Interviewer: The target is a Holliday junction resolvase from Nanoarchaeota: MANNYKIGYYYERKVKSILEKQGYTTWRTPGSHSPIDIIALSRDGKIKLIQVKRNRKKIKLHNINYMDLYQLYNLVKYYEKSQNIDIEVWIFNENNLDIYNKNDILNIKNAISLQS

The starting binder is a 94-residue minibinder: ESIAEQFFDLLTEFISRLVKALASKDPKDTTKLAKTMPKLEPFLKEFVKAGGNKEAREFVKTLLAILGVMGAASNPEAYKKFKKIFDKVFDSAD

Co-folded model of the target and the binder:
């Protein structure tokens, strides 16, 4: 059964539009096997790697698919100390957009990693 | 035009062609990607020679890793050619 956590073309276009207004060049990633839906690069060398989620019900970061969260955590861990690479989750909930960053993802995984 | 600006422009073109080649079934898009790689290699070498930022090299490796995972599923032929070229670039950094 398909997971509804990956947002269709419409919401990815909205993310691209917001970032392009902020001065980023953006790309939608091909395929479905990556935790990243949007790559954004600014001329000053900043990079955002973004997963886009949409849900009818309001969800928070810890509600997303655990495989997606695990993949995001591994990516965040790899770039934990990077000054120019951010990993973000953008969640569209009805009429609201919540944006989570590297630190938010680390905080969730820190709670999970206490069990290992 | 500075080396940093030339690098940014070339990297932007490269990402655009890589994403297109991975999403496309048209072999012309894979060919355009392959033609971009030899242009990128001299700038990477000049960037390193000028004491270039370690983070910029890690960024390129990161981009390769992320797009490689996506590319292997969506366009294995383009990914295979792309990976072979990029492995040579990073293996030649002695």
């Amino acid at each position: 059964m398909a997971n509804n956590y990956k947002i269709g073309y419409y919401y990815e276009r909205k993310v691209k539009s917001i970032l392009e207004k902020q001065g980023y060049t953006t790309w939608r990633t091909p395929g479905s096997h990556s935790p990243i839906d949007i790559i954004a690069l600014s001329r000053d060398g900043k990079i955002k790697l973004i997963q886009v989620k949409r849900n009818r019900k309001k969800i928070k970061l810890h509600n997303i698919n655990y495989m997606d969260l695990y993949q995001l955590y591994n990516l965040v861990k790899y770039y934990e100390k990077s000054q120019n690479i951010d990993i973000e989750v953008w969640i569209f909930n009805e009429n609201n957009l919540d944006i989570y960053n590297k630190n938010d993802i680390l905080n969730i995984k820190n709670a999970i990693s206490l069990q290992s | 035009e500075s080396i940093a600006e030339q690098f940014f422009d070339l990297l932007t073109e490269f990402i655009s062609r890589l994403v297109k080649a991975l999403a496309s079934k048209d072999p012309k898009d894979t060919t355009k990607l392959a033609k971009t790689m030899p242009k990128l290699e001299p700038f990477l070498k000049e960037f390193v020679k000028a004491g270039g930022n370690k983070e910029a090299r890690e960024f390129v490796k990161t981009l390769l890793a992320i797009l490689g995972v996506m590319g292997a599923a969506s366009n294995p032929e383009a990914y295979k050619k792309f990976k072979k070229i990029f492995d040579k670039v990073f293996d030649s950094a002695d």

Where do they meet?

Designer: Binder helices 1 and 3 lie across target strands carrying W27, L41, I47 and L49, and reach P30 in a loop and Y79 in a helix. The structures and outcomes here are all computed predictions, unverified by measurement.

Interviewer: Take V to Q at position 19 and T to H at 62. Should binding hold, rise or fall?

Designer: It likely falls, so the starting binder remains the working design. V19 rests against target W27, and T62 hydrogen-bonds to target Y79. The variant cannot be placed reliably; either a polar amide or a bulkier ring could disturb those fits.

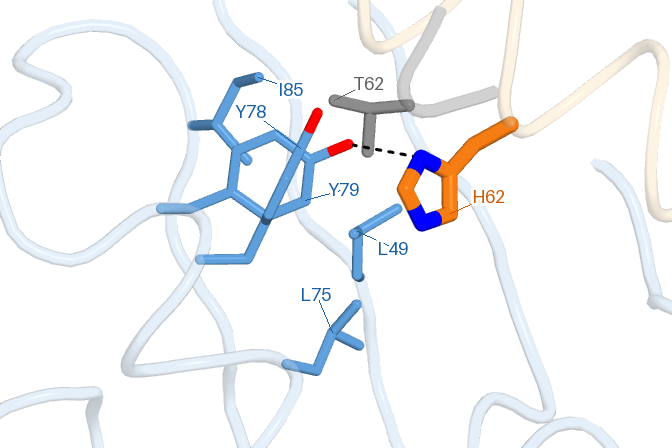
T to H at binder position 62 near target Y78, Y79 and I85, with the old side chain gray, the new orange and the target blue. Dashes in these pictures mark polar contacts in a single prediction; the text counts only contacts that most of the models share.

Interviewer: Is binding preserved with I to T at position 15 and T to I at 62?

Designer: Preserved and improved, by prediction, and both edits carry forward. T15 keeps the contact with target W27. I62 trades the Y79 hydrogen bond for target I47 and I85, plausibly better partners for a hydrocarbon side chain, though the credit cannot be divided.

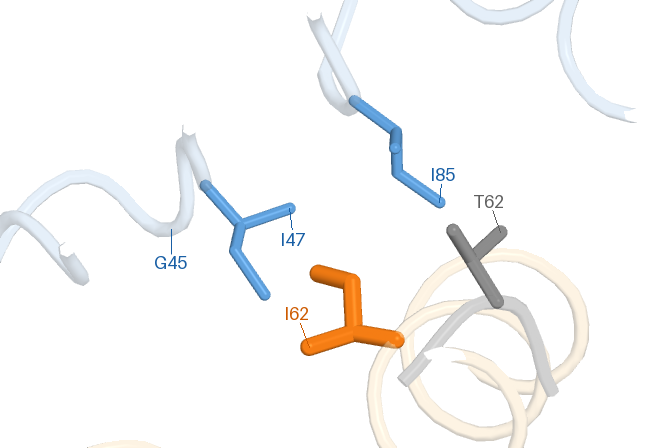
T to I at position 62 beside target G45, I47 and I85, with the old binder laid onto the new pose.

Interviewer: How does F to Y at position 8, with M to L at 70, compare with the working design?

Designer: It is predicted to outperform it, and replaces it. Y8 retains the ring's contacts with target L41 and R43, adds S42, and hydrogen-bonds to T25. L70 meets target T29, P30 and I39, as methionine does. The added hydroxyl is an appealing explanation, but is not tested alone.

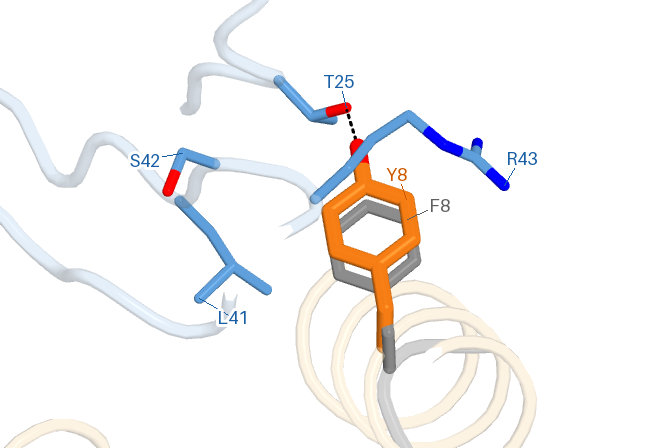
F to Y at position 8 among target T25, L41, S42 and R43.

Interviewer: L to V at position 11 and I to L at 62: gain or loss?

Designer: A large predicted loss, with no dependable pose. L11 covers target L41, while I62 fits against I47 and I85. Valine's shorter reach or leucine's different branching may spoil the fit despite the similar chemistry.

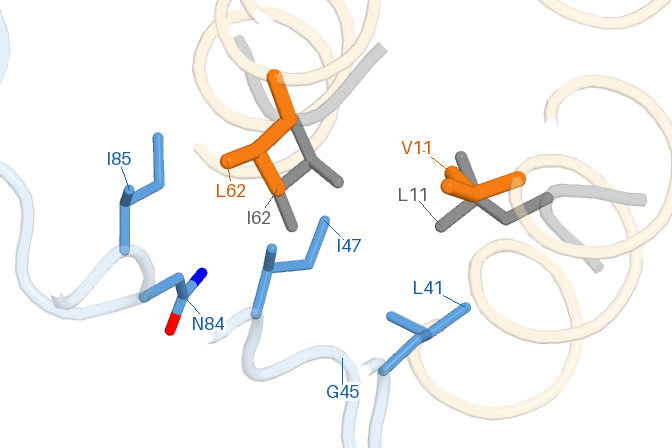
L to V at position 11 and I to L at 62, with target L41, I47 and I85.

Interviewer: What is expected from E to L at position 5 and T to I at 15?

Designer: Binding likely weakens, so neither stays. Position 5 only grazes target R43 either way, and position 15 still meets W27. Binder V69 loses target I39, but the edited residues' contacts explain little.

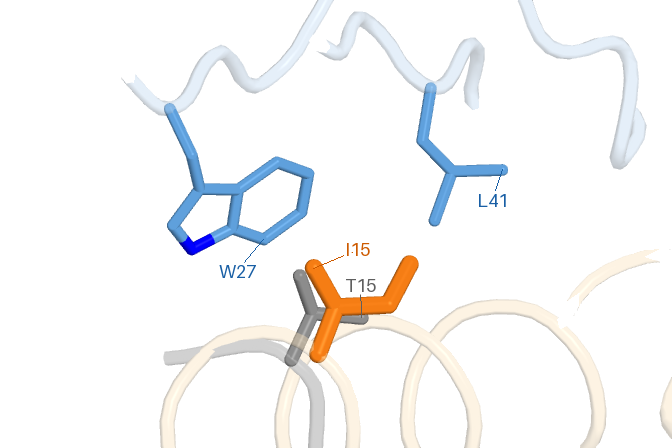
T to I at position 15 beside target W27 and L41.

Interviewer: Does binding survive T to V at position 12, A to K at 23, A to V at 50 and N to L at 75?

Designer: It is predicted to improve, and all four enter the working design. V12 swaps a hydroxyl for a methyl and touches target T25 as well as W27, perhaps a better nonpolar fit. K23 reaches further onto target P30. Positions 50 and 75 make no lasting target contact. No single edit can claim the gain.

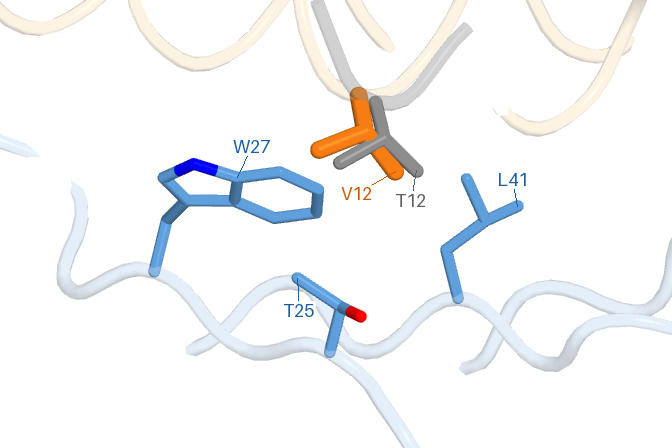
T to V at position 12 with target T25, W27 and L41.

Interviewer: How does S to D at position 16, with K to E at 61, compare?

Designer: Predicted affinity closely matches the working design, which stays. D16 hydrogen-bonds to target W27, as serine does. K61 skims target Y79 and I85, whereas E61 lies against I85 and hydrogen-bonds to S82, without evident net benefit.

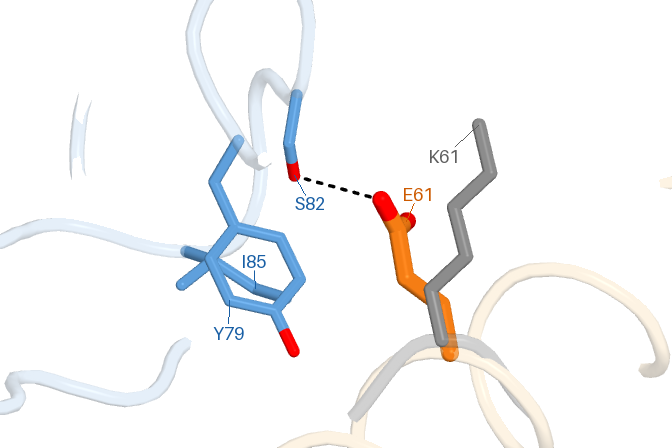
K to E at position 61 near target Y79, S82 and I85.

Interviewer: Is V to W at position 19, with L to M at 64, a gain or a loss?

Designer: Seemingly a heavy loss: the model finds no convincing arrangement. V19 sits against target W27, where tryptophan may be too bulky. L64 only brushes target Y79.

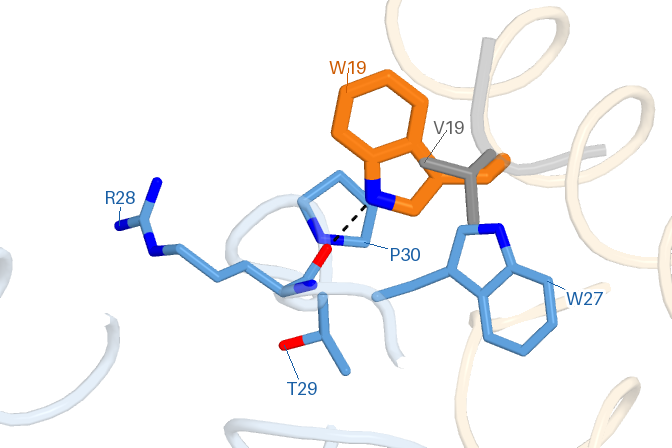
V to W at position 19 beside target W27, R28, T29 and P30.

Interviewer: And L to M at position 64 with G to D at 71?

Designer: Binding likely holds about level, and neither is adopted. M64 still brushes target Y79, while D71 gives up glycine's faint contact with H33. Methionine's apparent harmlessness here points to W19 as the previous design's problem.

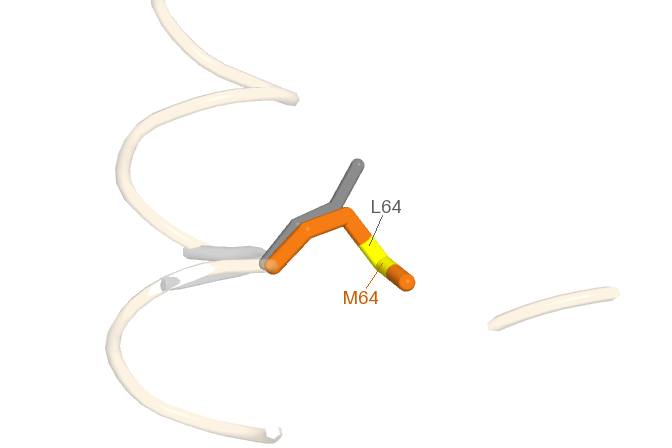
L to M at position 64, with no target residue close enough to be drawn.

Interviewer: Is binding preserved with E to Y at position 5 and E to F at 58?

Designer: No, the prediction is sharply reduced binding and an uncertain pose. E5 lies at the fringe of target R43, and E58 near S82, Q83 and N84. Aromatic rings may suit these polar edges poorly, though such light contacts leave the cause unclear.

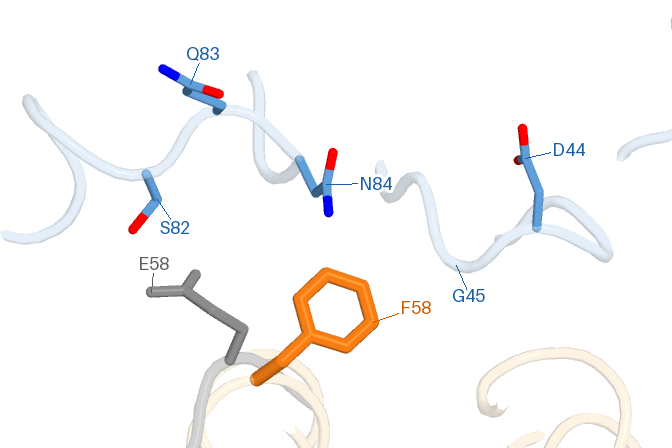
E to F at position 58 near target D44, G45, S82, Q83 and N84.

Interviewer: How does F to W at position 59, with A to G at 72, compare?

Designer: It comes out ahead in predicted affinity and becomes the working design. F59 scarcely reaches target G45; the larger W59 settles against it, plausibly using the room glycine leaves. Position 72 has no steady contact before or after. Elsewhere, binder D9 gains a salt bridge to target R43, and V69 loses a backbone hydrogen bond to S34.

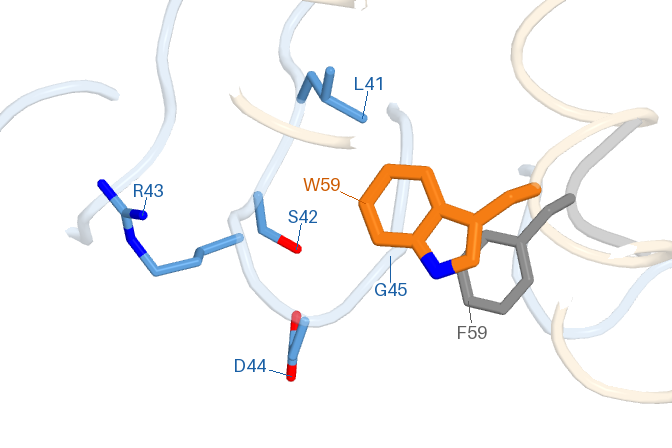
F to W at position 59 beside the target stretch from L41 to G45.

Interviewer: V to N at position 12 and Y to K at the binder's own position 79: gain or loss?

Designer: Seemingly a steep loss, with no trustworthy pose. Asparagine puts an amide where V12 fits against target T25 and W27. Binder Y79 hardly meets target Y78, but replacing it could unsettle the binder itself.

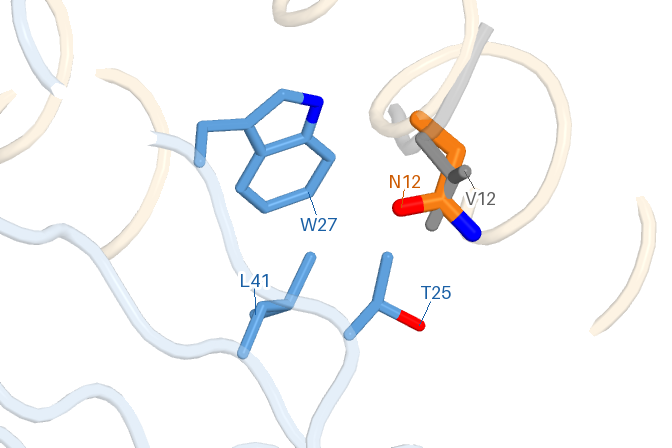
V to N at position 12 with target T25, W27 and L41.

Interviewer: Should binding hold with T to Q at position 15 and E to S at 58?

Designer: It likely drops a long way, and the placement is unresolved. Glutamine may be too long for T15's place against target W27. E58 only skirts target N84, but both designs replacing it fare badly, so it may contribute.

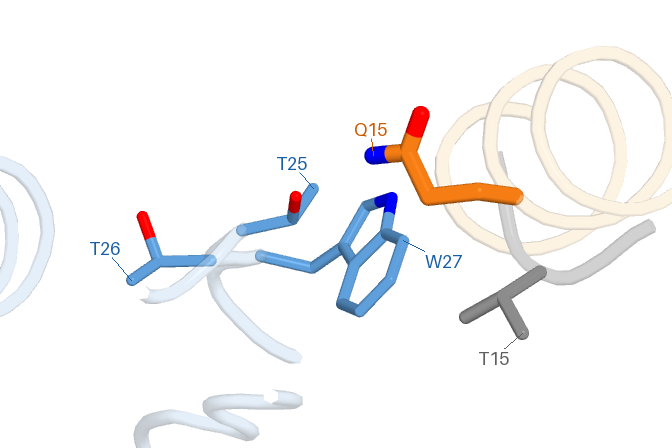
T to Q at position 15 near target T25, T26 and W27, with the variant laid onto the earlier design's pose.

Interviewer: Is binding preserved with K to F at position 23 and L to W at 70?

Designer: No, it is predicted to fall greatly. F23 removes a positive charge near target R28 and lies along R28, T29 and P30. W70 keeps target T29 and I39, adds I36 and hydrogen-bonds to S34. However, binder D9 loses its salt bridge and V69 loses target I39, so the larger rings may displace the binder.

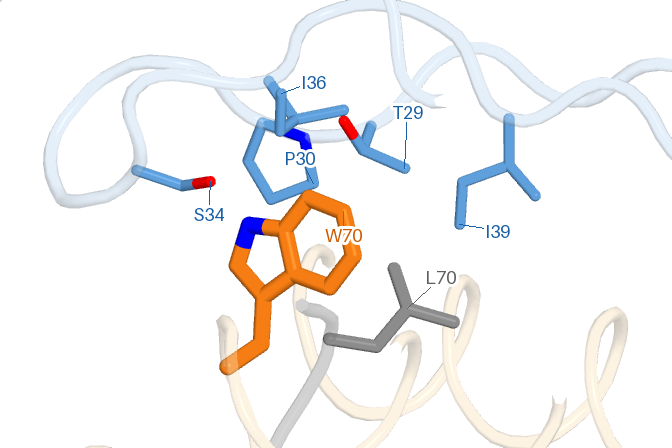
L to W at position 70 among target T29, P30, S34, I36 and I39.

Interviewer: How about Y to D at position 8, L to W at 11, V to G at 12 and I to M at 66?

Designer: That falls far short in predicted affinity, with no reliable pose. The original residues cover target T25, W27, L41 and I47. D8 and G12 remove nonpolar surface, while W11 and M66 reshape it; any could be responsible.

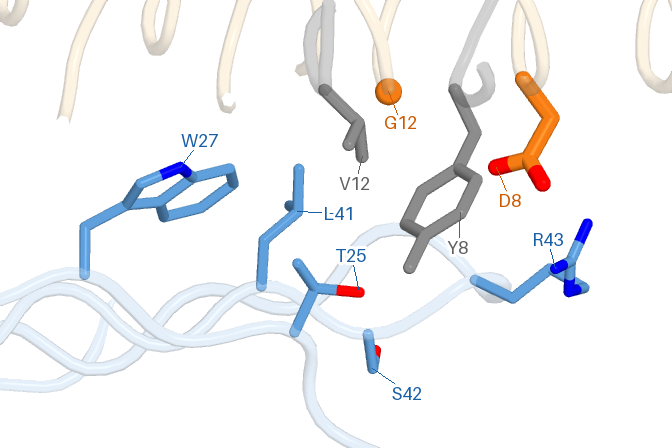
Y to D at position 8 and V to G at 12 near target T25, W27 and L41, with the variant laid onto the earlier design's pose.

Interviewer: E to R at position 5, V to T at 12, A to M at 65 and V to G at 69: gain or loss?

Designer: Seemingly a major loss, with the pose in doubt. R5 could repel target R43, which E5 touches, and T12 restores a hydroxyl near W27. M65 might crowd target Y79, where alanine fits. G69 removes the side chain contacting target I36, I39 and L49. These effects cannot be separated.

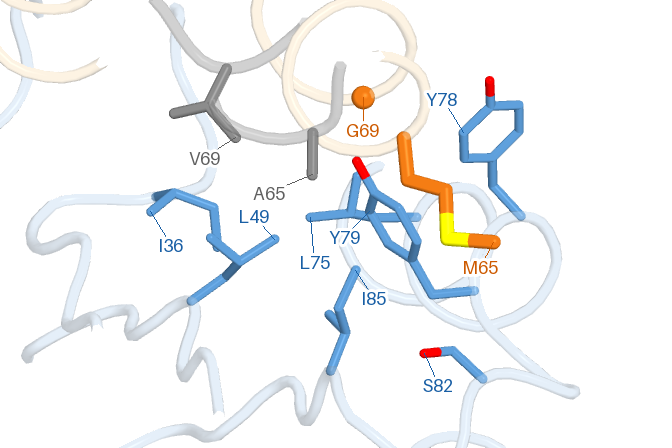
A to M at position 65 and V to G at 69, with target I36, L49, Y78 and Y79.

Interviewer: Which design is best overall?

Designer: The one that adds W59 and G72, predicted to bind far better than the start, with a confidently modelled interface: ESIAEQFYDLLVEFTSRLVKALKSKDPKDTTKLAKTMPKLEPFLKEFVKVGGNKEAREWVKILLAILGVLGGASLPEAYKKFKKIFDKVFDSAD

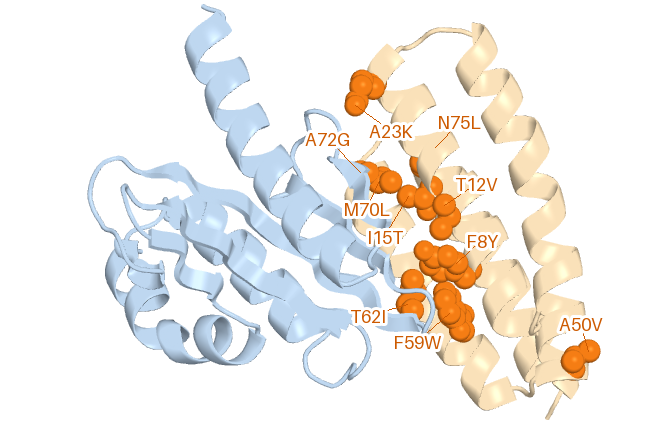
The final complex, with the target pale blue, the binder pale orange and side chains differing from the start as orange spheres.

Interviewer: What does this target want from a binder?

Designer: The predictions favor closely fitted, mostly nonpolar side chains on helices 1 and 3. Around target W27, that means compact V12, T15 and V19, with S16 supplying a hydrogen bond. Y8 and L11 cover target L41, with Y8 also hydrogen-bonding to T25, and D9 pairs with R43. On helix 3, they favor W59 over target G45, I62 and I66 against I47, small A65 beside Y79, and V69 and L70 around I39.

They disfavor amides at 12, 15 and 19, large rings at 19 or jointly at 23 and 70, replacing the glutamates at 5 and 58, and trimming the central nonpolar side chains. Because every design combines edits, each of these preferences remains an inference.